# Antibody Fv variants against heat shock protein 15

Target, heat shock protein 15: MRLDKWLWAARFYKTRRLAVEAIEKHQVSVNGDNAKPARMIKIGDTLVIEKAGETFVIIIDDLSEVRGPAPKAQLLYHETEESLAKRLADREMRKLVHAPKPDKAPDKKDRQLLRKMRHSHE

Starting Fv, numbered sequentially along each chain: VH: QVQLVQSGAEVKKPGASVKVSCKGSGYIFKRHSIHWVRQAPGQRLEWIGEIFPQLLSIKYNQKFKGRVTLTVDISASTAYMELSSLRSEDTAVYYCARNQYGASAGGGLDIWGQGTLVTVSS VL: DVVMTQSPLSLPVTPGEPASISCRSSQSVLYRKYRTYLNWYLQKPGQSPQLLIYGASNRYSGVPDRFSGSGSGTDFTLKISRVEAEDVGVYYCMQSVQVPRTFGQGTKVEIK

Structure prediction before any mutation:
Amino acid sequence: MRLDKWLWAARFYKTRRLAVEAIEKHQVSVNGDNAKPARMIKIGDTLVIEKAGETFVIIIDDLSEVRGPAPKAQLLYHETEESLAKRLADREMRKLVHAPKPDKAPDKKDRQLLRKMRHSHE
Amino acid sequence: QVQLVQSGAEVKKPGASVKVSCKGSGYIFKRHSIHWVRQAPGQRLEWIGEIFPQLLSIKYNQKFKGRVTLTVDISASTAYMELSSLRSEDTAVYYCARNQYGASAGGGLDIWGQGTLVTVSS
Amino acid sequence: DVVMTQSPLSLPVTPGEPASISCRSSQSVLYRKYRTYLNWYLQKPGQSPQLLIYGASNRYSGVPDRFSGSGSGTDFTLKISRVEAEDVGVYYCMQSVQVPRTFGQGTKVEIK
């Protein structure tokens, strides 16, 4: 199945053209390689997708030529635990940096997440 | 063309540390995890840990937790393994190897370094 | 840890003869419902390990077709249809479904 069509079907991009543009900008890799939009992908392939300042590492679980609603699209892949943890940690760090008034330290939940991020390489 | 080249043999005394380097060439270094595996004389292969340079995500074998540190220098295409508090049981050949599928655990280790003999003698 | 158990540990063969190596895992090595994280390596004398089979049955690029892998769940087999002199060495199975990744004890294949 073509990479560009799958990315659209999986709802990573709103249009197939946007998926093609992202692939051509080298924002999507397949099993560590740069890819062409027509690259044939299969179940078990690892995609690395750089989007909106974030990096997603996902594994293809299923193929579909149809763009369904988000819950069905999410069945086409899963994100690695490491990738998800990194994205969540980065989002929490952005909240702490953008606090305009330092009148409150990060709460216990934010501190625990930051500590887990520092130890995630176990 | 794709290769991993390791630093040379080391002789250490008990209690010392050793740092082994692993330089990759012929591929996009940051997109493939590097695994570290050792083999004591006449023994089976033993997995030490892995690092994915693109996310700096690390996993360790619990057996080595607290004594092993995995790092990378992406600009030098080089991974490092440092093992501290050396014991005579740490005498082994230490290998680095890359994952064929990049970040996925599902791929095999398709490219191996030549190995680095670390001898710990009292 | 997932314990990987190989049988036999020593396998003397005559060139041209078939060979079969068993690997059993203490837990399933199926990742989700479709991928088996079981790999086979050959370590020739004085060399680094080399990948033969990944995903239980997929031959790595450049590996001769006399090598085949099979099995599912916890029981796996590597077969060499006709052993050649260059096939001597120690064969390892490896699971990569759980941390730590673990190897079998090795099976030494040698010409008798």

All structures and binding outcomes here are computed predictions, not measurements.

## Heavy K59N + light Y31L

Heavy Lys59 forms a salt bridge with target Glu82, and light Tyr31 hydrogen-bonds to target His78. With asparagine and leucine in their places, predicted binding suffers, and the starting design remains the incumbent. No reliable pose emerges, but losing the charge and the hydroxyl plausibly costs both interactions.

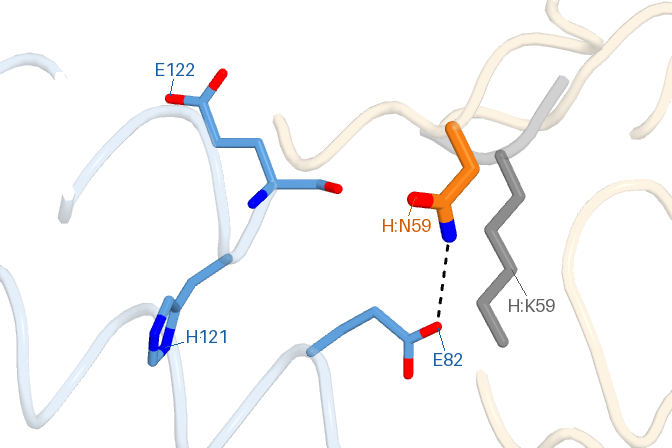
Heavy K59N near target Glu82, with the old side chain gray, the new one orange and target residues blue. These views use one predicted model apiece and draw its polar contacts as dashes; a bond that most other predictions lack is treated as absent in the text.

## Heavy Q54A + heavy I58A + light R32Y

Heavy Gln54 hydrogen-bonds to target Glu50, heavy Ile58 grazes target Ser120 and His121, and light Arg32 hydrogen-bonds to target His78. For predicted binding, replacing them is very harmful. The mutant's placement is uncertain; the alanines may remove useful packing or loop support.

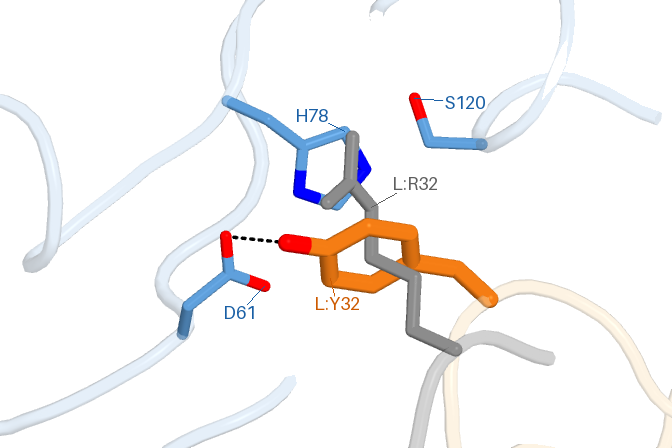
Light R32Y near target Asp61 and His78.

## Heavy L55I + S57K + A103I

Heavy Leu55 rests against target Thr55 and Ser83, heavy Ser57 meets target Glu82, and heavy Ala103 brushes target Thr46 and Val57. The mutant is modelled as a severely compromised binder. Its contacts are unresolved, though three bulkier or differently branched side chains may crowd the interface.

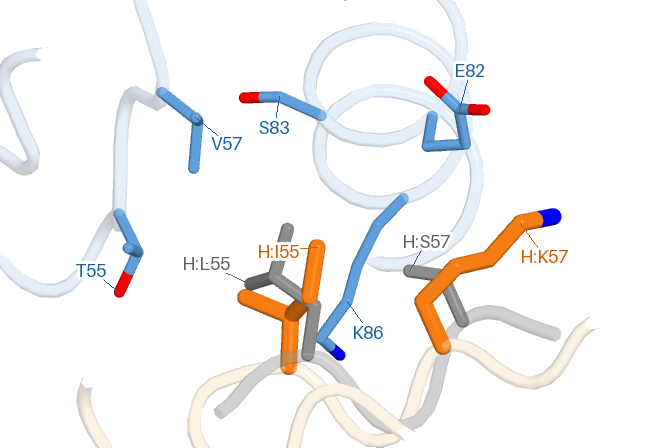
Heavy L55I + S57K near target Thr55, Glu82 and Ser83.

## Heavy Y101P + S104R

Heavy Tyr101 lies against target Asn31, and heavy Ser104 against target Thr46. With proline and arginine substituted, predicted binding suffers greatly. No dependable structure results; proline may distort CDR-H3, and arginine may be too large for the site.

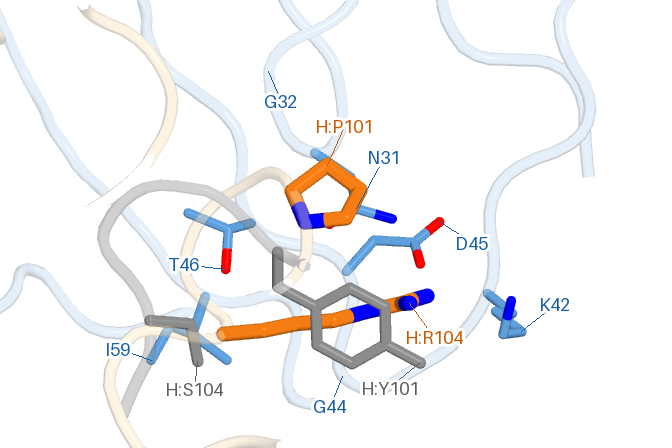
Heavy Y101P + S104R laid onto the incumbent's pose, near target Asn31 and Thr46.

## Heavy R31Y + heavy A103S + light V29L

Heavy Arg31 touches target Ser29 and Gly32 and hydrogen-bonds to Asn34. Heavy Ala103 only skims the target, and light Val29 makes no steady contact. The computed consequence is a loss of binding. Without a trustworthy pose, contacts cannot explain it.

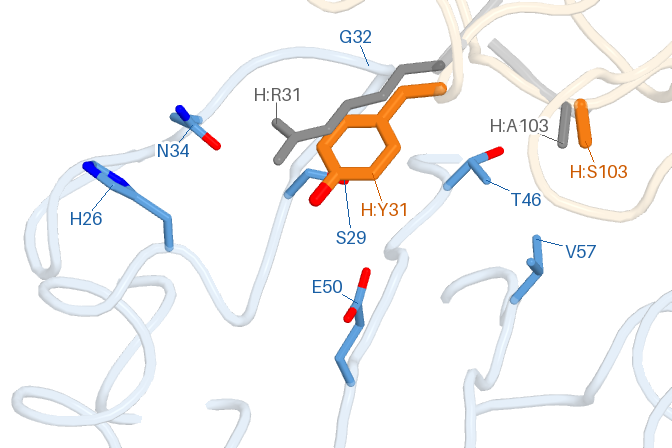
Heavy R31Y + A103S near target Ser29, Asn34 and Val57.

## Heavy Q54L + light R32N

These mutations replace the hydrogen-bonding partners of target Glu50 and His78. The mutant is predicted to bind about as well as the incumbent, which is retained. Heavy Leu54 meets target Val48, light Asn32 grazes target Asp61, and light Tyr34 loses its hydrogen bond to that aspartate. Hydrophobic packing may offset the lost polar contacts.

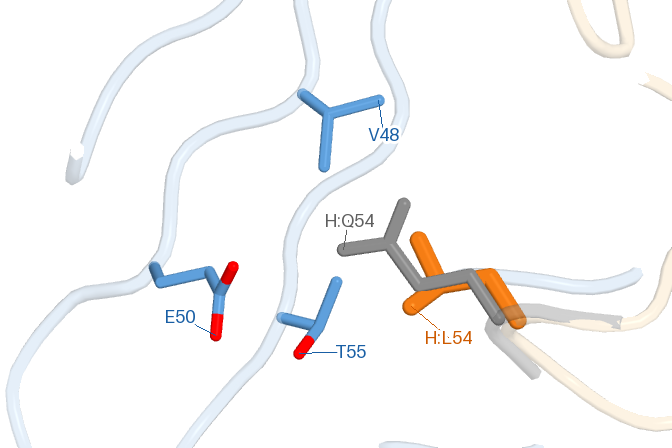
Heavy Q54L near target Val48 and Glu50.

## Heavy H32T + S57R + K59H

Heavy His32 contacts target Gly32, while heavy Ser57 and Lys59 both engage target Glu82. On replacing all three, predicted binding drops sharply. The new arrangement is unclear, but histidine, shorter and mostly neutral, probably cannot sustain the lysine's salt bridge.

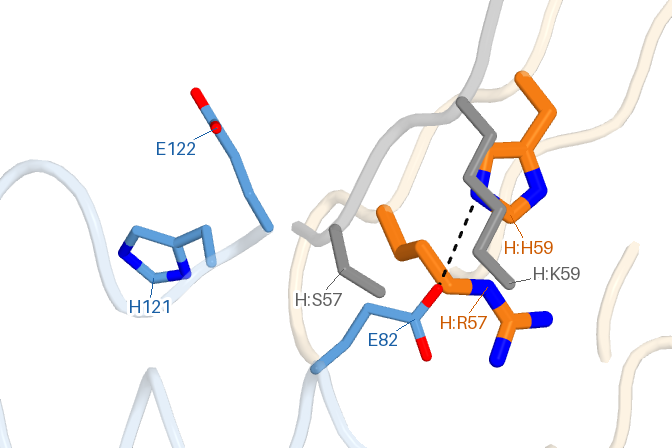
Heavy S57R + K59H near target Glu82.

## Heavy I58T + heavy S104T + light R32Y

The outgoing residues respectively brush target Ser120 and His121, touch target Thr46 and hydrogen-bond to target His78. For predicted binding, the combination is harmful. No pose is well defined, so the cause remains open.

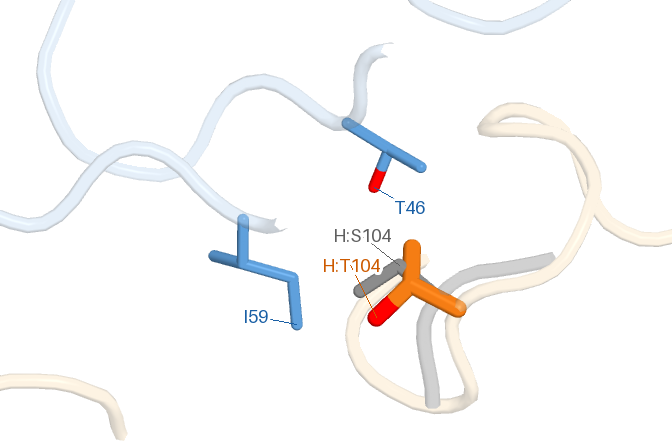
Heavy S104T near target Thr46 and Ile59.

## Heavy R31Y + light R32Y + light R35H

Rings replace three arginines that hydrogen-bond, respectively, to target Asn34, His78 and the Gly44 backbone. The mutant is modelled as a greatly improved binder and becomes the incumbent.

Heavy Tyr31 preserves the arginine's contacts. Light Tyr32 lies against target Asp61 and His78, while light His35 meets target Ile59 and takes over from light Tyr34 in hydrogen-bonding to target Asp61. Heavy Ala103 settles against target Val57, and heavy Ser104 gains a hydrogen bond to target Thr46 and contact with Ile59, although heavy Leu55 leaves target Ser83. Rings may fit this partly hydrophobic surface better than flexible arginines, but no single mutation can be credited.

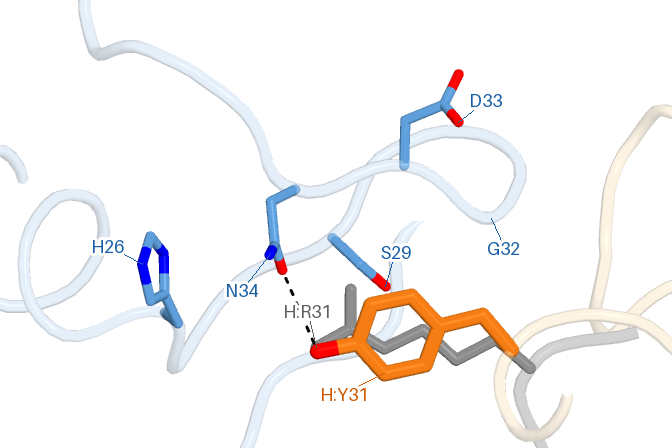
Heavy R31Y near target Ser29, Gly32 and Asn34.

## Heavy L55Y + light Y32D

Heavy Leu55 now contacts target Thr55 and Lys86, and light Tyr32 covers target Asp61 and His78. With both replaced, predicted binding suffers severely. The geometry is unresolved, but aspartate could repel target Asp61, and tyrosine may overfill the leucine's site.

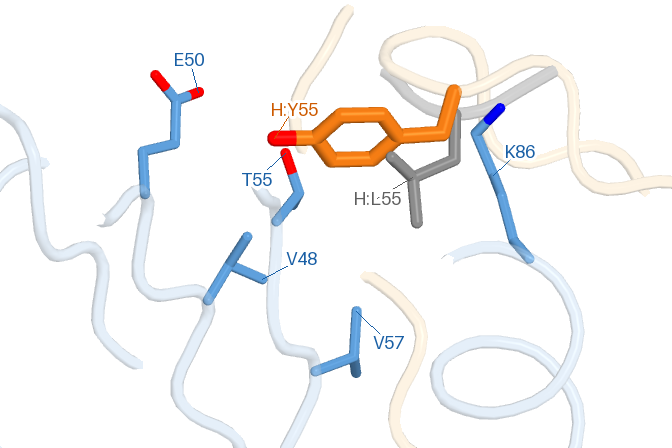
Heavy L55Y laid onto the incumbent's pose, near target Thr55 and Lys86.

## Heavy Q54N + light Y32S

Both mutations shorten side chains: heavy Gln54 reaches target Glu50, and light Tyr32 reaches target Asp61 and His78. The computed consequence is a large loss of binding. No convincing complex emerges; serine presumably forfeits the ring's packing, and asparagine may fall short of the glutamate.

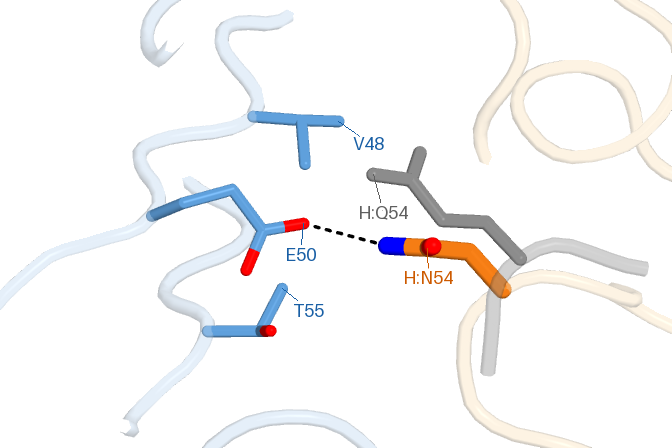
Heavy Q54N near target Val48 and Glu50.

## Heavy Y31S + heavy G102S + light Y34M

Heavy Tyr31 engages target Ser29, Gly32 and Asn34, heavy Gly102 skims target Asn31 and Gly32, and light Tyr34 rests on target Asp61. The mutant is predicted to be a much poorer binder. Its pose is uncertain, but lost aromatic surface or a less flexible CDR-H3 could contribute.

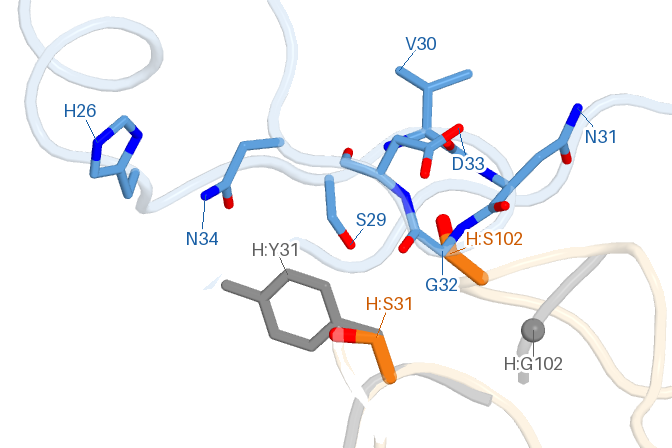
Heavy Y31S + G102S laid onto the incumbent's pose, near target Asn31, Gly32 and Asn34.

## Heavy L55E + heavy Y101L + light H35M

Heavy Leu55 touches target Thr55 and Lys86, heavy Tyr101 touches target Asn31, and light His35 hydrogen-bonds to target Asp61. On their replacement, predicted binding falls steeply. New contacts cannot be assigned; methionine would lose the histidine's bond, and glutamate may be costly to bury.

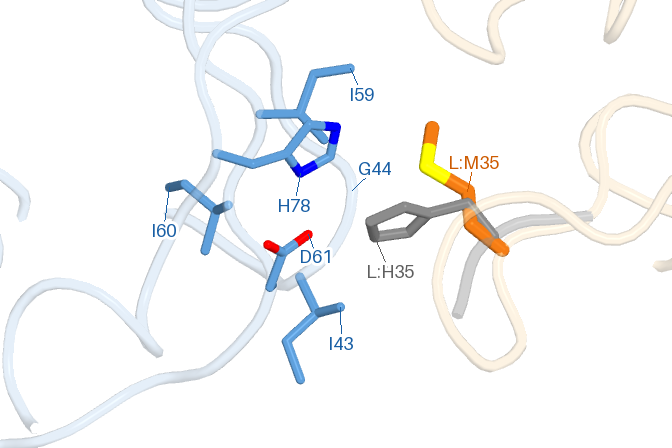
Light H35M laid onto the incumbent's pose, near target Ile59 and Asp61.

## Heavy L55M + light Y31I

Heavy Leu55 lies against target Thr55 and Lys86, while light Tyr31 contacts target Ile59 and hydrogen-bonds to His78. For predicted binding, this pair of mutations is very harmful. No reliable pose is available, but isoleucine's lack of a ring and hydroxyl is a plausible cause.

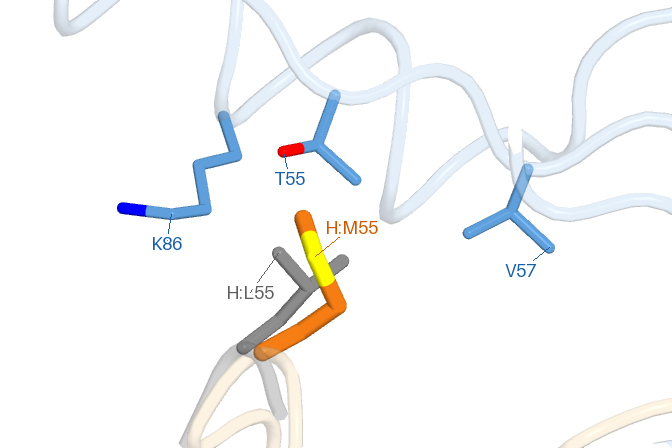
Heavy L55M laid onto the incumbent's pose, near target Thr55, Val57 and Lys86.

## Heavy Y31T + light Y31K

The heavy tyrosine hydrogen-bonds to target Asn34, and the light one to target His78. The computed consequence of replacing them is a large loss of binding. Heavy Thr31 touches target Gly32 and bonds to its backbone, but light Lys31 finds no steady partner, and light Tyr32 and Tyr34 leave target Asp61. This suggests that light Tyr31 helps seat CDR-L1.

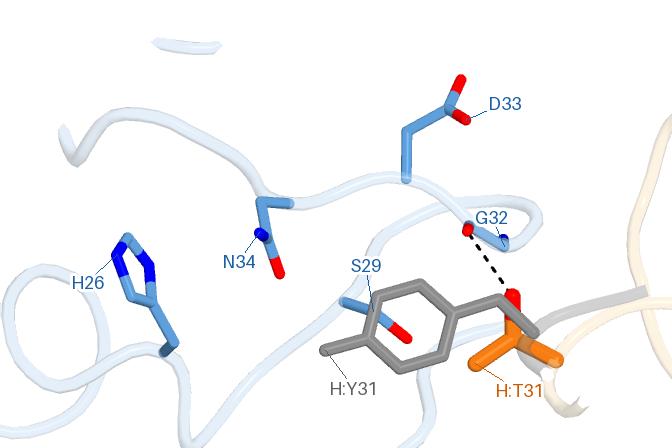
Heavy Y31T near target Gly32 and Asn34.

## Heavy Y31R + Q100S

Heavy Tyr31 contacts target Ser29, Gly32 and Asn34, and heavy Gln100 grazes target Asn31. The mutant is modelled as an improved binder and becomes the incumbent. Both new residues keep their predecessors' contacts. Heavy Tyr101 gains packing against target Gly44, while heavy His32 loses a hydrogen bond to the backbone of target Gly32. The smaller serine may let CDR-H3 settle closer, though its effect cannot be separated from the arginine's.

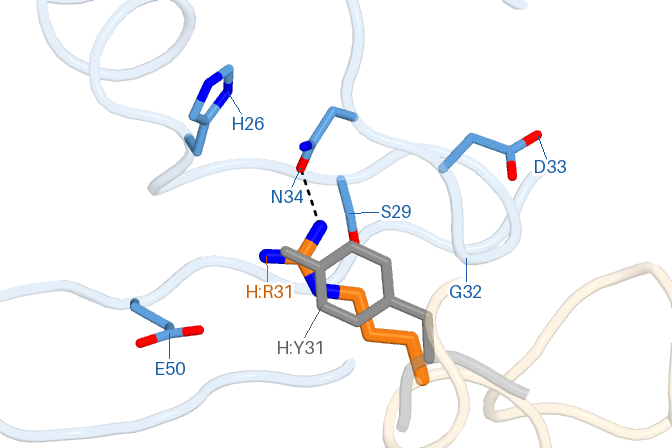
Heavy Y31R near target Ser29, Gly32 and Asn34.

## Heavy Q100S + light R32Y + light R35H

This last incumbent is the best design overall. With heavy Arg31 restored, it carries these three mutations and is predicted to bind far better than the start, through a confidently modelled interface.

Final Fv: VH: QVQLVQSGAEVKKPGASVKVSCKGSGYIFKRHSIHWVRQAPGQRLEWIGEIFPQLLSIKYNQKFKGRVTLTVDISASTAYMELSSLRSEDTAVYYCARNSYGASAGGGLDIWGQGTLVTVSS VL: DVVMTQSPLSLPVTPGEPASISCRSSQSVLYYKYHTYLNWYLQKPGQSPQLLIYGASNRYSGVPDRFSGSGSGTDFTLKISRVEAEDVGVYYCMQSVQVPRTFGQGTKVEIK

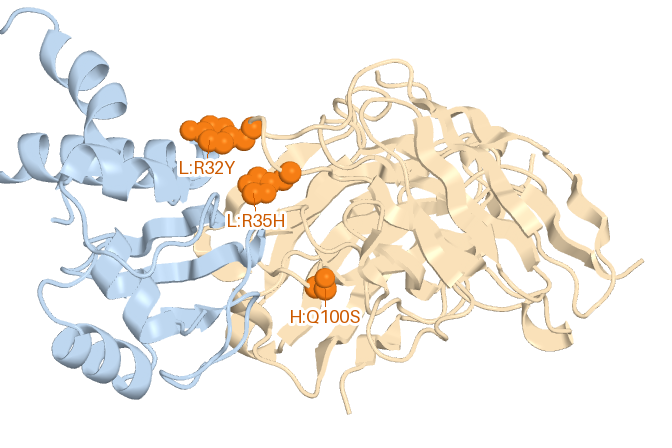
The final complex, with the target pale blue, the binder pale orange and side chains differing from the start as orange spheres.

On the light chain, the predictions favor rings with polar groups against target Ile59, Asp61 and His78: tyrosines at 31, 32 and 34, and histidine at 35. In heavy CDR-H3, they favor small residues at 100 and 102 to 104, around a Tyr101 that covers target Asn31, Gly44 and Asp45 and hydrogen-bonds to Lys42.

Elsewhere, they favor heavy Lys59 for its salt bridge to target Glu82, heavy Leu55 against target Thr55 and Lys86, and heavy His32 against target Gly32. Arginine or tyrosine at heavy 31 reaches target Asn34. Heavy Gln54 bonds to target Glu50, though leucine may serve by meeting target Val48.

Because every mutant combines changes, these preferences are inferences. The predictions argue against stripping rings from CDR-L1, placing an acid beside target Asp61, removing the charge opposite target Glu82, or introducing proline or bulk into CDR-H3.